A lone phenylalanine, flanked by lysines, a glutamate and several polar and aliphatic residues, marks a mostly helical site on the target, a bacterial four helix bundle protein. The binder is a nanobody, numbered sequentially along its chain rather than by an antibody scheme. All structures and outcomes here are computed predictions, with no affinity measurements behind them.

Target sequence: MTFPFEQLEVWRRSVSFAEKLLSFADQKIDRKDAFSLGEQLRRAVISISNNIAEGGGRNNRKEKKYFYNIARGSVYEVVSLLEICKRRGYLEQGGHATLYRDAEEIARMLSGLMNSAS

Starting nanobody: QVQLQESGGGLVQTGGSLRLSCKASGRTSDVETMAWSRQAPGKQREFVASIYLDLGLTYYSGSVKGRFTVSRDNAKETVYLQMNDLKPEDSAVYYCAAANYFRPRVSESDFAYWGRGTQVTVSS

The two are predicted to dock like this:
């Protein structure tokens, strides 16, 4: 590990979450929804890890908090998109529950980082 | 504390099919990924296929893609490997493996639990 953000547990979890959701979008979301629901899901989940990395690279506490807050907002966007995936029939209740818990953990960790940055 | 038991191996002719099963028992609630690897005599063990149990996401090596299908039962305690259009090059001991995390591209070191293996022999 050579960059500071790589040591953050929340960053490692967000990358794993992104791998999981990108694979889900590839394998489970039909072509008819690929450029709407699928594309929005891909952008939102990638934004989580990228904003954690951006915040990890800032020395200023307010700047760190700003980027961690954006990352947390992207987690919320993913949660909203996962509900749509469930209602479109791409995601069963058990799989949705698993992804929801993953998202909750990341959001909780981001809230903790934002609190320690203040 | 997860035990894995493979079954379904045997002798089959080129072009034929076999279905392998792997039953997980013990502390299976933490198992997220199950996989198949194989090892032919004199060769390194190689990844064949994996499945992330909760979402049914599947991954295949290039050598088996399109011919092999990994799947799981509803209880997520058994995974299957359906092997179609078998070739002599597919002859190997097939091992089931399990990990307590998700990873689409897995290496041998990613898996904490291994079965004893089942022999598949494809005759010319």
């Amino acid at each position: 590990m050579t960059f500071p953000f790589e040591q953050l547990e929340v960053w490692r979890r967000s990358v794993s979450f992104a791998e999981k959701l990108l694979s889900f979008a590839d394998q489970k979301i039909d072509r008819k929804d690929a450029f709407s629901l699928g594309e929005q899901l891909r952008r939102a989940v990638i934004s989580i890890s990228n904003n954690i990395a951006e915040g990890g690279g800032r020395n200023n506490r307010k700047e760190k908090k700003y980027f961690y807050n954006i990352a947390r907002g992207s987690v919320y966007e993913v949660v909203s998109l996962l509900e749509i995936c469930k209602r479109r029939g791409y995601l069963e209740q058990g799989g949705h529950a698993t992804l929801y818990r993953d998202a909750e953990e990341i959001a909780r960790m981001l809230s903790g980082l934002m609190n320690s940055a203040s | 504390q997860v035990q894995l038991q493979e079954s379904g191996g045997g002798l089959v002719q080129t072009g034929g099919s076999l279905r392998l099963s792997c039953k997980a028992s013990g502390r299976t609630s933490d198992v997220e990924t199950m996989a198949w690897s194989r090892q032919a005599p004199g060769k390194q063990r190689e990844f064949v296929a994996s499945i992330y149990l909760d979402l049914g996401l599947t991954y295949y090596s290039g050598s088996v893609k399109g011919r092999f299908t990994v799947s799981r039962d509803n209880a997520k305690e058994t995974v299957y490997l359906q092997m179609n259009d078998l070739k002599p090059e597919d002859s190997a001991v097939y091992y089931c493996a399990a990990a307590n995390y998700f990873r689409p591209r897995v290496s041998e070191s990613d898996f904490a639990y291994w079965g004893r293996g089942t022999q598949v022999t494809v005759s010319s």

The starting design engages mainly through CDR2. Its Leu55 rests against target Lys20, Gly95 and Leu99, and its Leu57 against target Ser23, Phe24, Gln27 and Lys28. Around them, Tyr52, Asp54, the Thr58 backbone and Tyr59 hydrogen-bond to target Lys20, Thr98, Gln27 and Ser23, respectively. From CDR3, Phe102 meets target Glu19 and Lys20, and Pro104 meets that same glutamate.

The first variant changes nanobody Leu55 to Glu and Gly56 to Leu, and it underperforms the start by a wide margin in silico. No reliable pose emerges. Glutamate puts a charge where leucine lay against target Gly95 and Leu99, a nonpolar surface that probably cannot compensate for burying it. Leucine also adds bulk where Gly56 only grazed target Gln27 and Lys28.

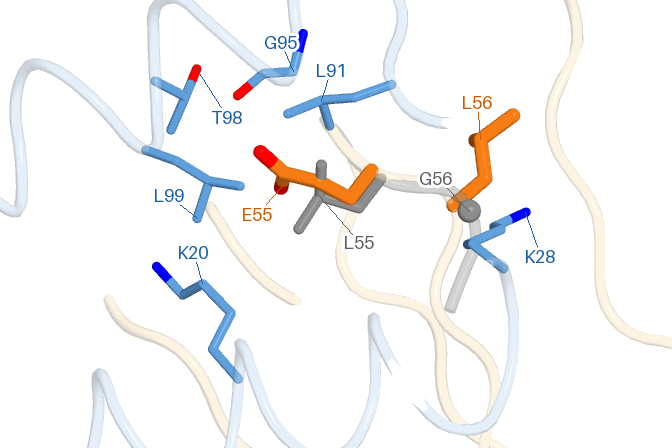
Leu55 to Glu and Gly56 to Leu near target Lys20, Lys28, Gly95 and Leu99, with old side chains gray, new ones orange and target residues blue. Dashes in these pictures mark polar contacts in a single prediction; a bond that most other predictions lack is treated as absent in the text.

With Tyr52 to Arg and Asp54 to Ser, the nanobody underperforms the start in silico. Arg52 forms a salt bridge with target Glu19, but replaces a hydrogen bond to target Lys20 with a nearby like charge. Ser54 only brushes target Thr98, and binder Phe102 loses its contact with the lysine. Repulsion and lost packing may outweigh the gains, which include a salt bridge from binder Arg72 to target Glu92.

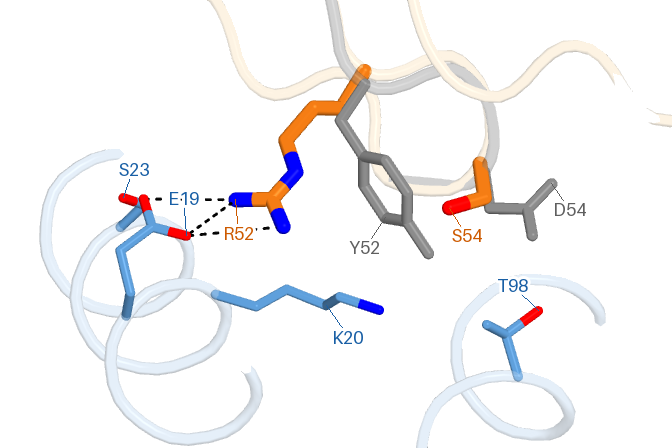
Tyr52 to Arg and Asp54 to Ser, with target Glu19, Lys20, Ser23 and Thr98.

Pairing Gly56 to Asp with Pro104 to Gln gives a variant that outperforms the start computationally. Asp56 turns a glancing contact into a backbone hydrogen bond with target Lys28. Gln104 stays against target Glu19, adds a backbone hydrogen bond to it and also bonds to target Ser23. Binder Arg103 gains a salt bridge with the glutamate, although Tyr59 no longer packs against the serine. The richer polar network plausibly explains the gain, and both substitutions are carried forward.

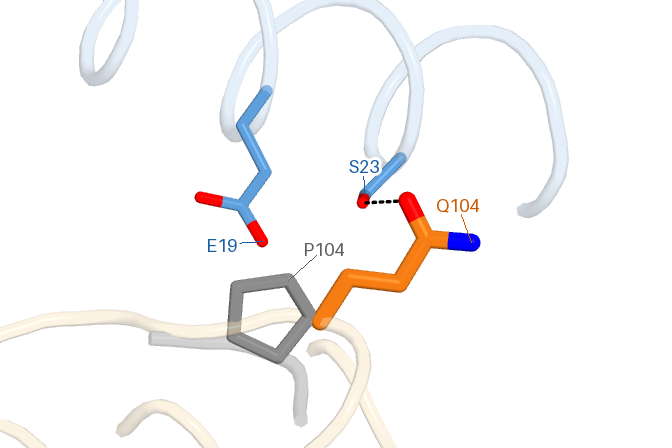
Pro104 to Gln beside target Glu19 and Ser23.

A variant with Asp54 to Glu and Phe102 to His underperforms the best design so far in silico. The longer acid leaves target Thr98 for Gly94 and Gly95, bonding to the latter's backbone. Histidine, smaller and more polar than phenylalanine, fails to stay on target Glu19 and Lys20. Binder Arg103 loses its salt bridge while Asp56 gains one with target Lys28, so the net cost may lie in a loosened CDR3.

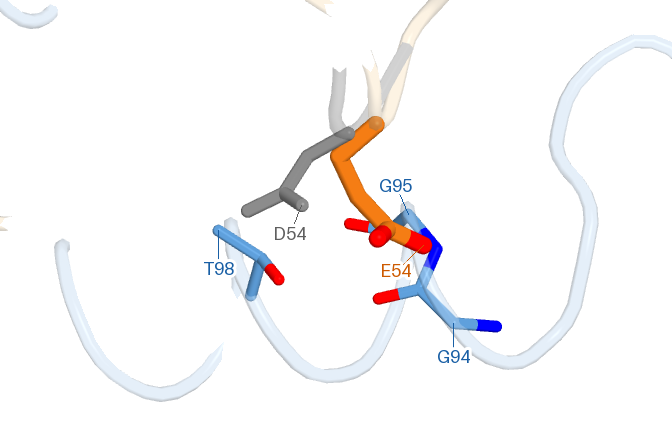
Asp54 to Glu beside target Gly94, Gly95 and Thr98.

Changing Leu57 to Phe and Phe102 to Tyr leads to severe underperformance in silico. Phe57 touches the same target residues as leucine, and Tyr102 keeps the old ring's partners while adding a hydrogen bond to target Ser23. Binder Leu55 and Tyr59 gain hydrogen bonds, but Leu55 leaves target Lys20 and Gln104 loses its bond to the serine. These exchanges do not explain so large a drop, though the bulkier ring at 57 may seat CDR2 less well.

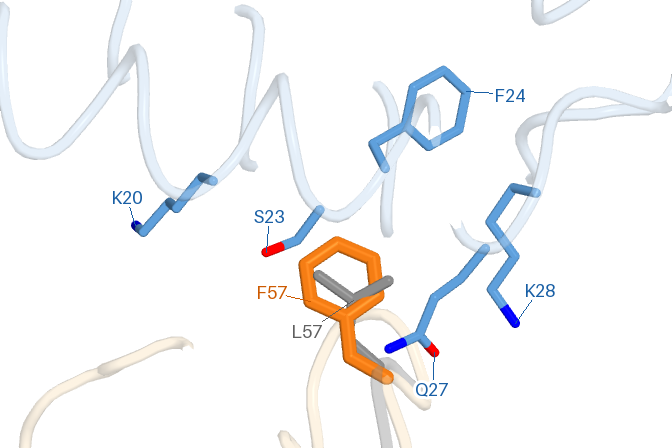
Leu57 to Phe among target Lys20, Ser23, Phe24, Gln27 and Lys28.

The next variant combines Tyr52 to Ala, Asp56 to Tyr, Leu57 to Phe and Arg103 to Pro, and it falls far below the best design so far in silico. Its placement is uncertain. Alanine cannot reproduce the tyrosine's hydrogen bond to target Lys20, nor proline the salt bridge to target Glu19, and two new rings may crowd the surface around target Lys28.

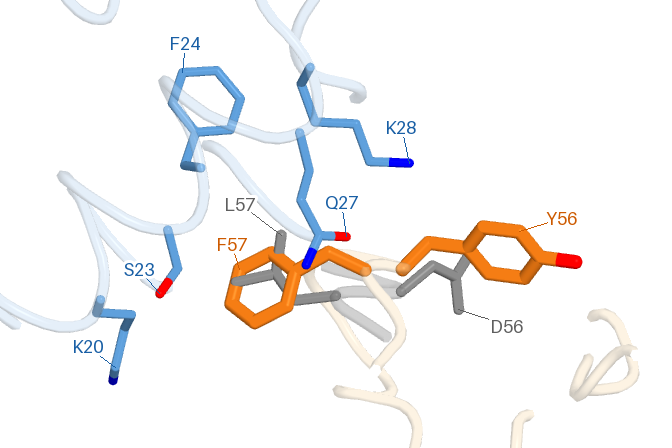
Leu57 to Phe and Asp56 to Tyr, with target Phe24, Gln27 and Lys28.

Together, Tyr52 to Trp, Asp54 to His, Leu55 to Ile and Leu57 to Asp greatly underperform in silico, yielding no dependable complex. Aspartate would bring a charge to the spot beside target Phe24 that leucine covered, which is likely costly. The hydrogen-bond partners of target Lys20 and Thr98 change too, so no single substitution can be blamed.

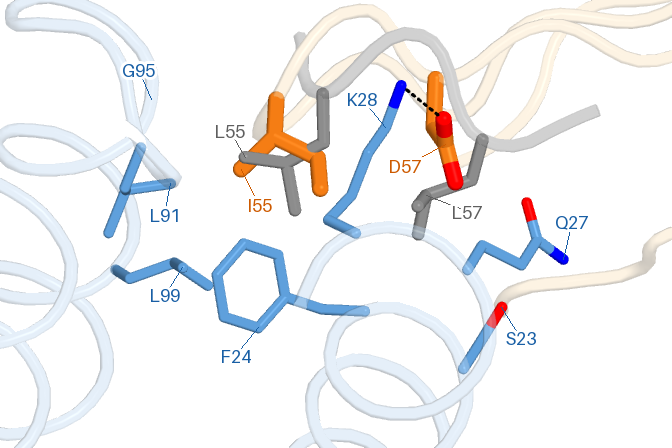
Leu55 to Ile and Leu57 to Asp, with target Phe24, Gln27, Gly95 and Leu99.

A variant carrying Asp54 to Ala, Leu55 to Ile, Arg103 to Ser and Gln104 to Pro outperforms the best design so far in silico. Ala54 rests on target Thr98 without the former hydrogen bond, and CDR3 gives up its polar links to target Glu19 and Ser23. Ile55, branched closer to the backbone, trades target Lys20 for Phe24 while keeping Gly95 and Leu99. Binder Leu57 now reaches that lysine, and Tyr59 settles back against target Ser23. Better nonpolar fit appears to outweigh the lost bonds, and all four substitutions are kept.

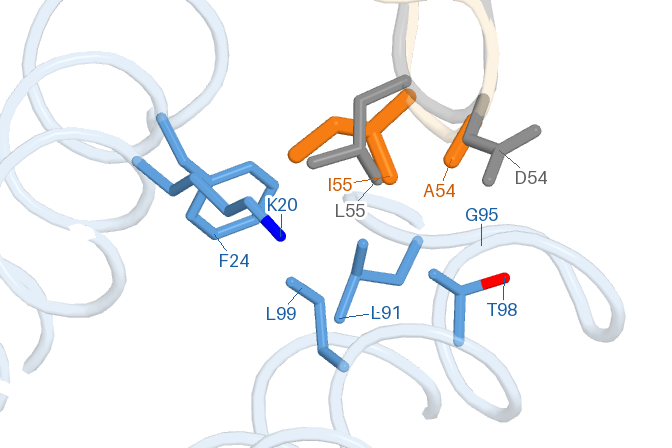
Leu55 to Ile and Asp54 to Ala, with target Lys20, Phe24, Gly95, Thr98 and Leu99.

With Tyr52 to Pro, Tyr59 to Phe, Phe102 to Gly and Pro104 to Thr, the nanobody heavily underperforms this new best in silico. It cannot be placed with confidence. Both tyrosine hydroxyls disappear, and presumably their bonds to target Lys20 and Ser23, as do the two rings that lay against the lysine. Proline and glycine could also reshape the loops.

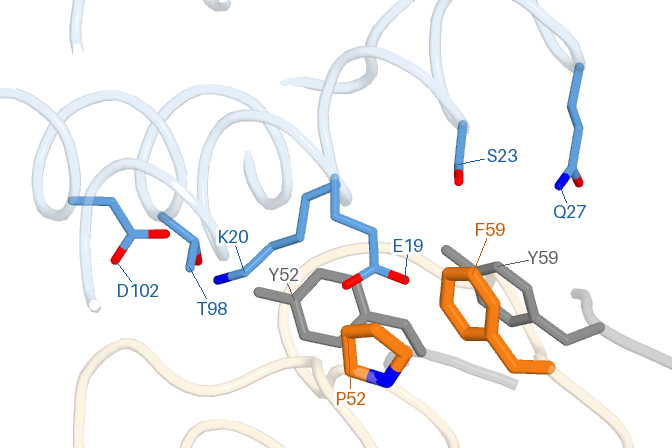
Tyr59 to Phe and Tyr52 to Pro, with target Glu19, Lys20, Ser23 and Gln27.

Substituting Tyr52 to Arg, Asp56 to Asn, Leu57 to Asn and Thr58 to Arg produces a large computed decline. With no trustworthy pose, only the old contacts offer clues. Polar asparagine replaces a leucine that spanned target Lys20, Ser23, Phe24, Gln27 and Lys28. Adding two arginines and removing an acid also makes CDR2 more positive, which the two target lysines may repel.

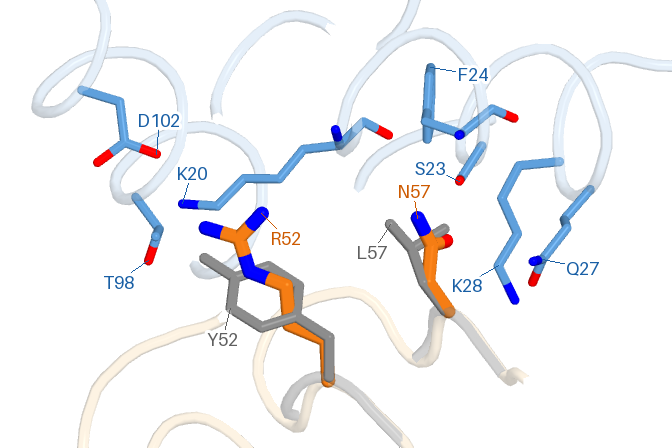
Leu57 to Asn and Tyr52 to Arg laid onto the earlier design's pose, with target Lys20, Phe24 and Lys28.

The variant with Leu57 to Met and Pro104 to Arg underperforms sharply in silico. Methionine retains target Ser23, Phe24 and Gln27 but loses both lysines, suggesting that hydrophobicity without leucine's shape is insufficient. Arg104 only skims target Glu19, where proline sat closely, and forms no salt bridge. Binder Ile55 gains a backbone hydrogen bond to target Lys28 but comes away from target Leu99.

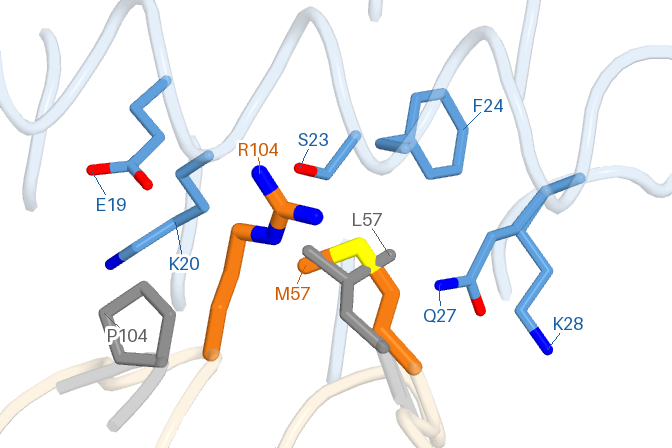
Leu57 to Met and Pro104 to Arg, with target Glu19, Lys20, Phe24 and Lys28.

Combining Tyr52 to His, Asp56 to Glu, Leu57 to Phe and Tyr59 to Lys leaves the nanobody far behind the best design so far in silico. No convincing binding mode is found. The shorter histidine may not reach target Lys20, lysine offers target Ser23 no flat ring, and phenylalanine again enlarges the side chain facing target Phe24.

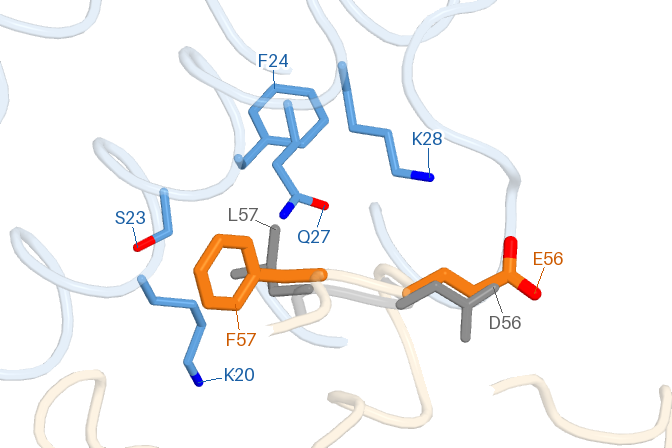
Leu57 to Phe and Asp56 to Glu, with target Ser23, Phe24, Gln27 and Lys28.

Leu57 to Tyr with Pro104 to Leu also underperforms by a large computed margin, and its pose is unresolved. Tyrosine brings bulk and a hydroxyl to the leucine's seat around target Phe24. At 104, leucine removes proline's backbone constraint next to target Glu19. Either change could disturb the fit.

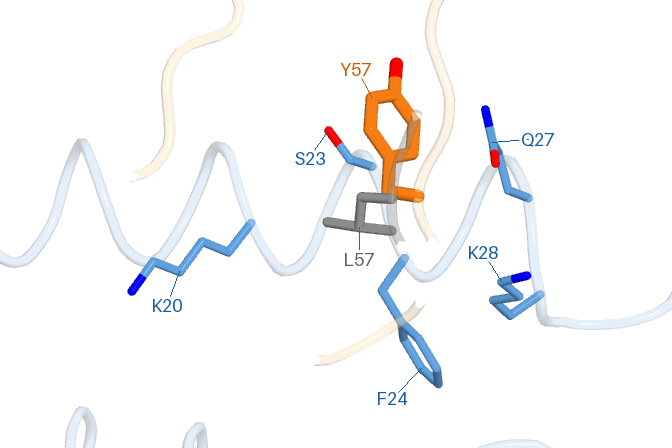
Leu57 to Tyr among target Lys20, Ser23, Phe24, Gln27 and Lys28.

Two CDR3 substitutions, Asn100 to Pro and Phe111 to Gly, together outperform the best design so far in silico. Neither position holds a stable contact with the target before or after, so the contacts do not explain the gain. Proline restricts the backbone and glycine frees it, which might change how the loop is presented. Both are carried forward.

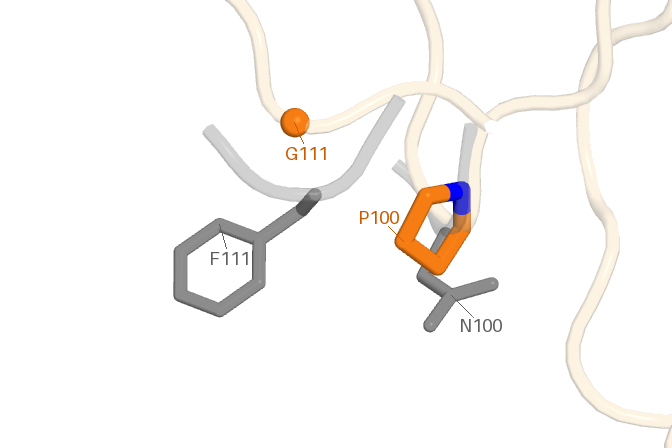
Asn100 to Pro and Phe111 to Gly, with no target residue close enough to be drawn.

Against that design, Asp56 to Val with Phe102 to Tyr underperforms in silico. Val56 preserves the backbone hydrogen bond to target Lys28, and Tyr102 still lies against target Glu19 and Lys20, so the contacts reveal no cause. Losing a negative charge near target Lys28, or adding a hydroxyl with no target partner, may be responsible.

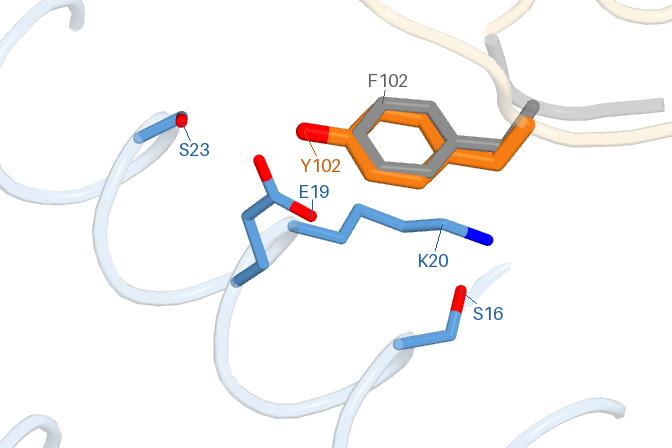
Phe102 to Tyr, with target Ser16, Glu19, Lys20 and Ser23.

A run of adjacent CDR2 substitutions, Asp56 to Thr, Leu57 to Phe, Thr58 to Ile and Tyr59 to Gln, greatly underperforms the best design so far in silico. The variant has no reliable predicted position on the target. The bulkier ring at 57 may fit poorly beside target Phe24 and disturb the neighboring backbone hydrogen bonds to target Lys28 and Gln27. Glutamine can still form hydrogen bonds, but it lacks the ring that tyrosine laid against target Ser23. None of these substitutions is kept.

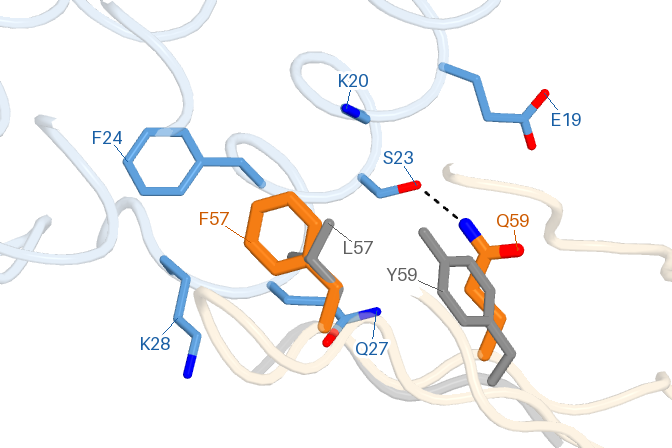
Leu57 to Phe and Tyr59 to Gln, with target Ser23, Phe24, Gln27 and Lys28.

The best design overall carries Asp54 to Ala, Leu55 to Ile, Gly56 to Asp, Asn100 to Pro, Arg103 to Ser and Phe111 to Gly, with position 104 back at its original proline. It far outperforms the start in silico, and its interface is predicted with confidence.

Final nanobody: QVQLQESGGGLVQTGGSLRLSCKASGRTSDVETMAWSRQAPGKQREFVASIYLAIDLTYYSGSVKGRFTVSRDNAKETVYLQMNDLKPEDSAVYYCAAAPYFSPRVSESDGAYWGRGTQVTVSS

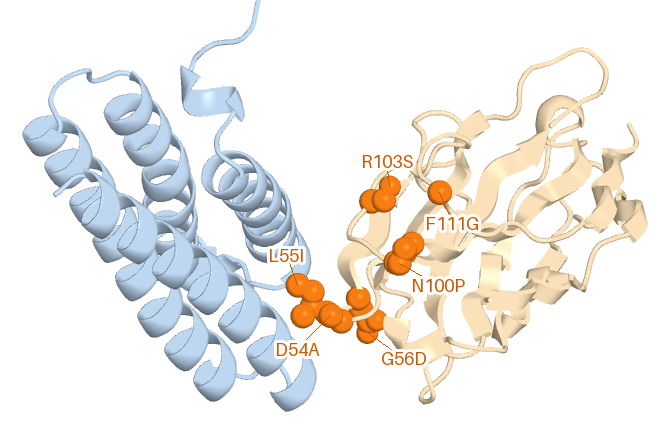
The final complex, with the target pale blue, the nanobody pale orange and side chains that differ from the start as orange spheres.

For this target, the predictions favor a compact aliphatic center in CDR2. Binder Ile55 covers target Phe24, Gly95 and Leu99, while Leu57 spans the target helix from Lys20 to Lys28. Aromatic residues border this center: Tyr52 and Tyr59 hydrogen-bond to target Lys20 and Ser23, and Phe102 rests on target Glu19 and Lys20. Binder Asp56 and Thr58 add backbone hydrogen bonds to target Lys28 and Gln27, and a small Ala54 suffices against target Thr98. Away from the contacts, binder Pro100 and Gly111 are favored as a pair.

The predictions argue against replacing binder Leu57, since every variant with an aromatic, polar, acidic or methionine side chain there fares far worse. They also disfavor an acid at 55, arginine at 52 beside target Lys20, and other replacements of Tyr52, Tyr59 or Phe102. Because substitutions always come in groups, these preferences are inferred from combined effects. Overall, the models favor close, well-shaped packing around target Phe24 over simply adding salt bridges and hydrogen bonds.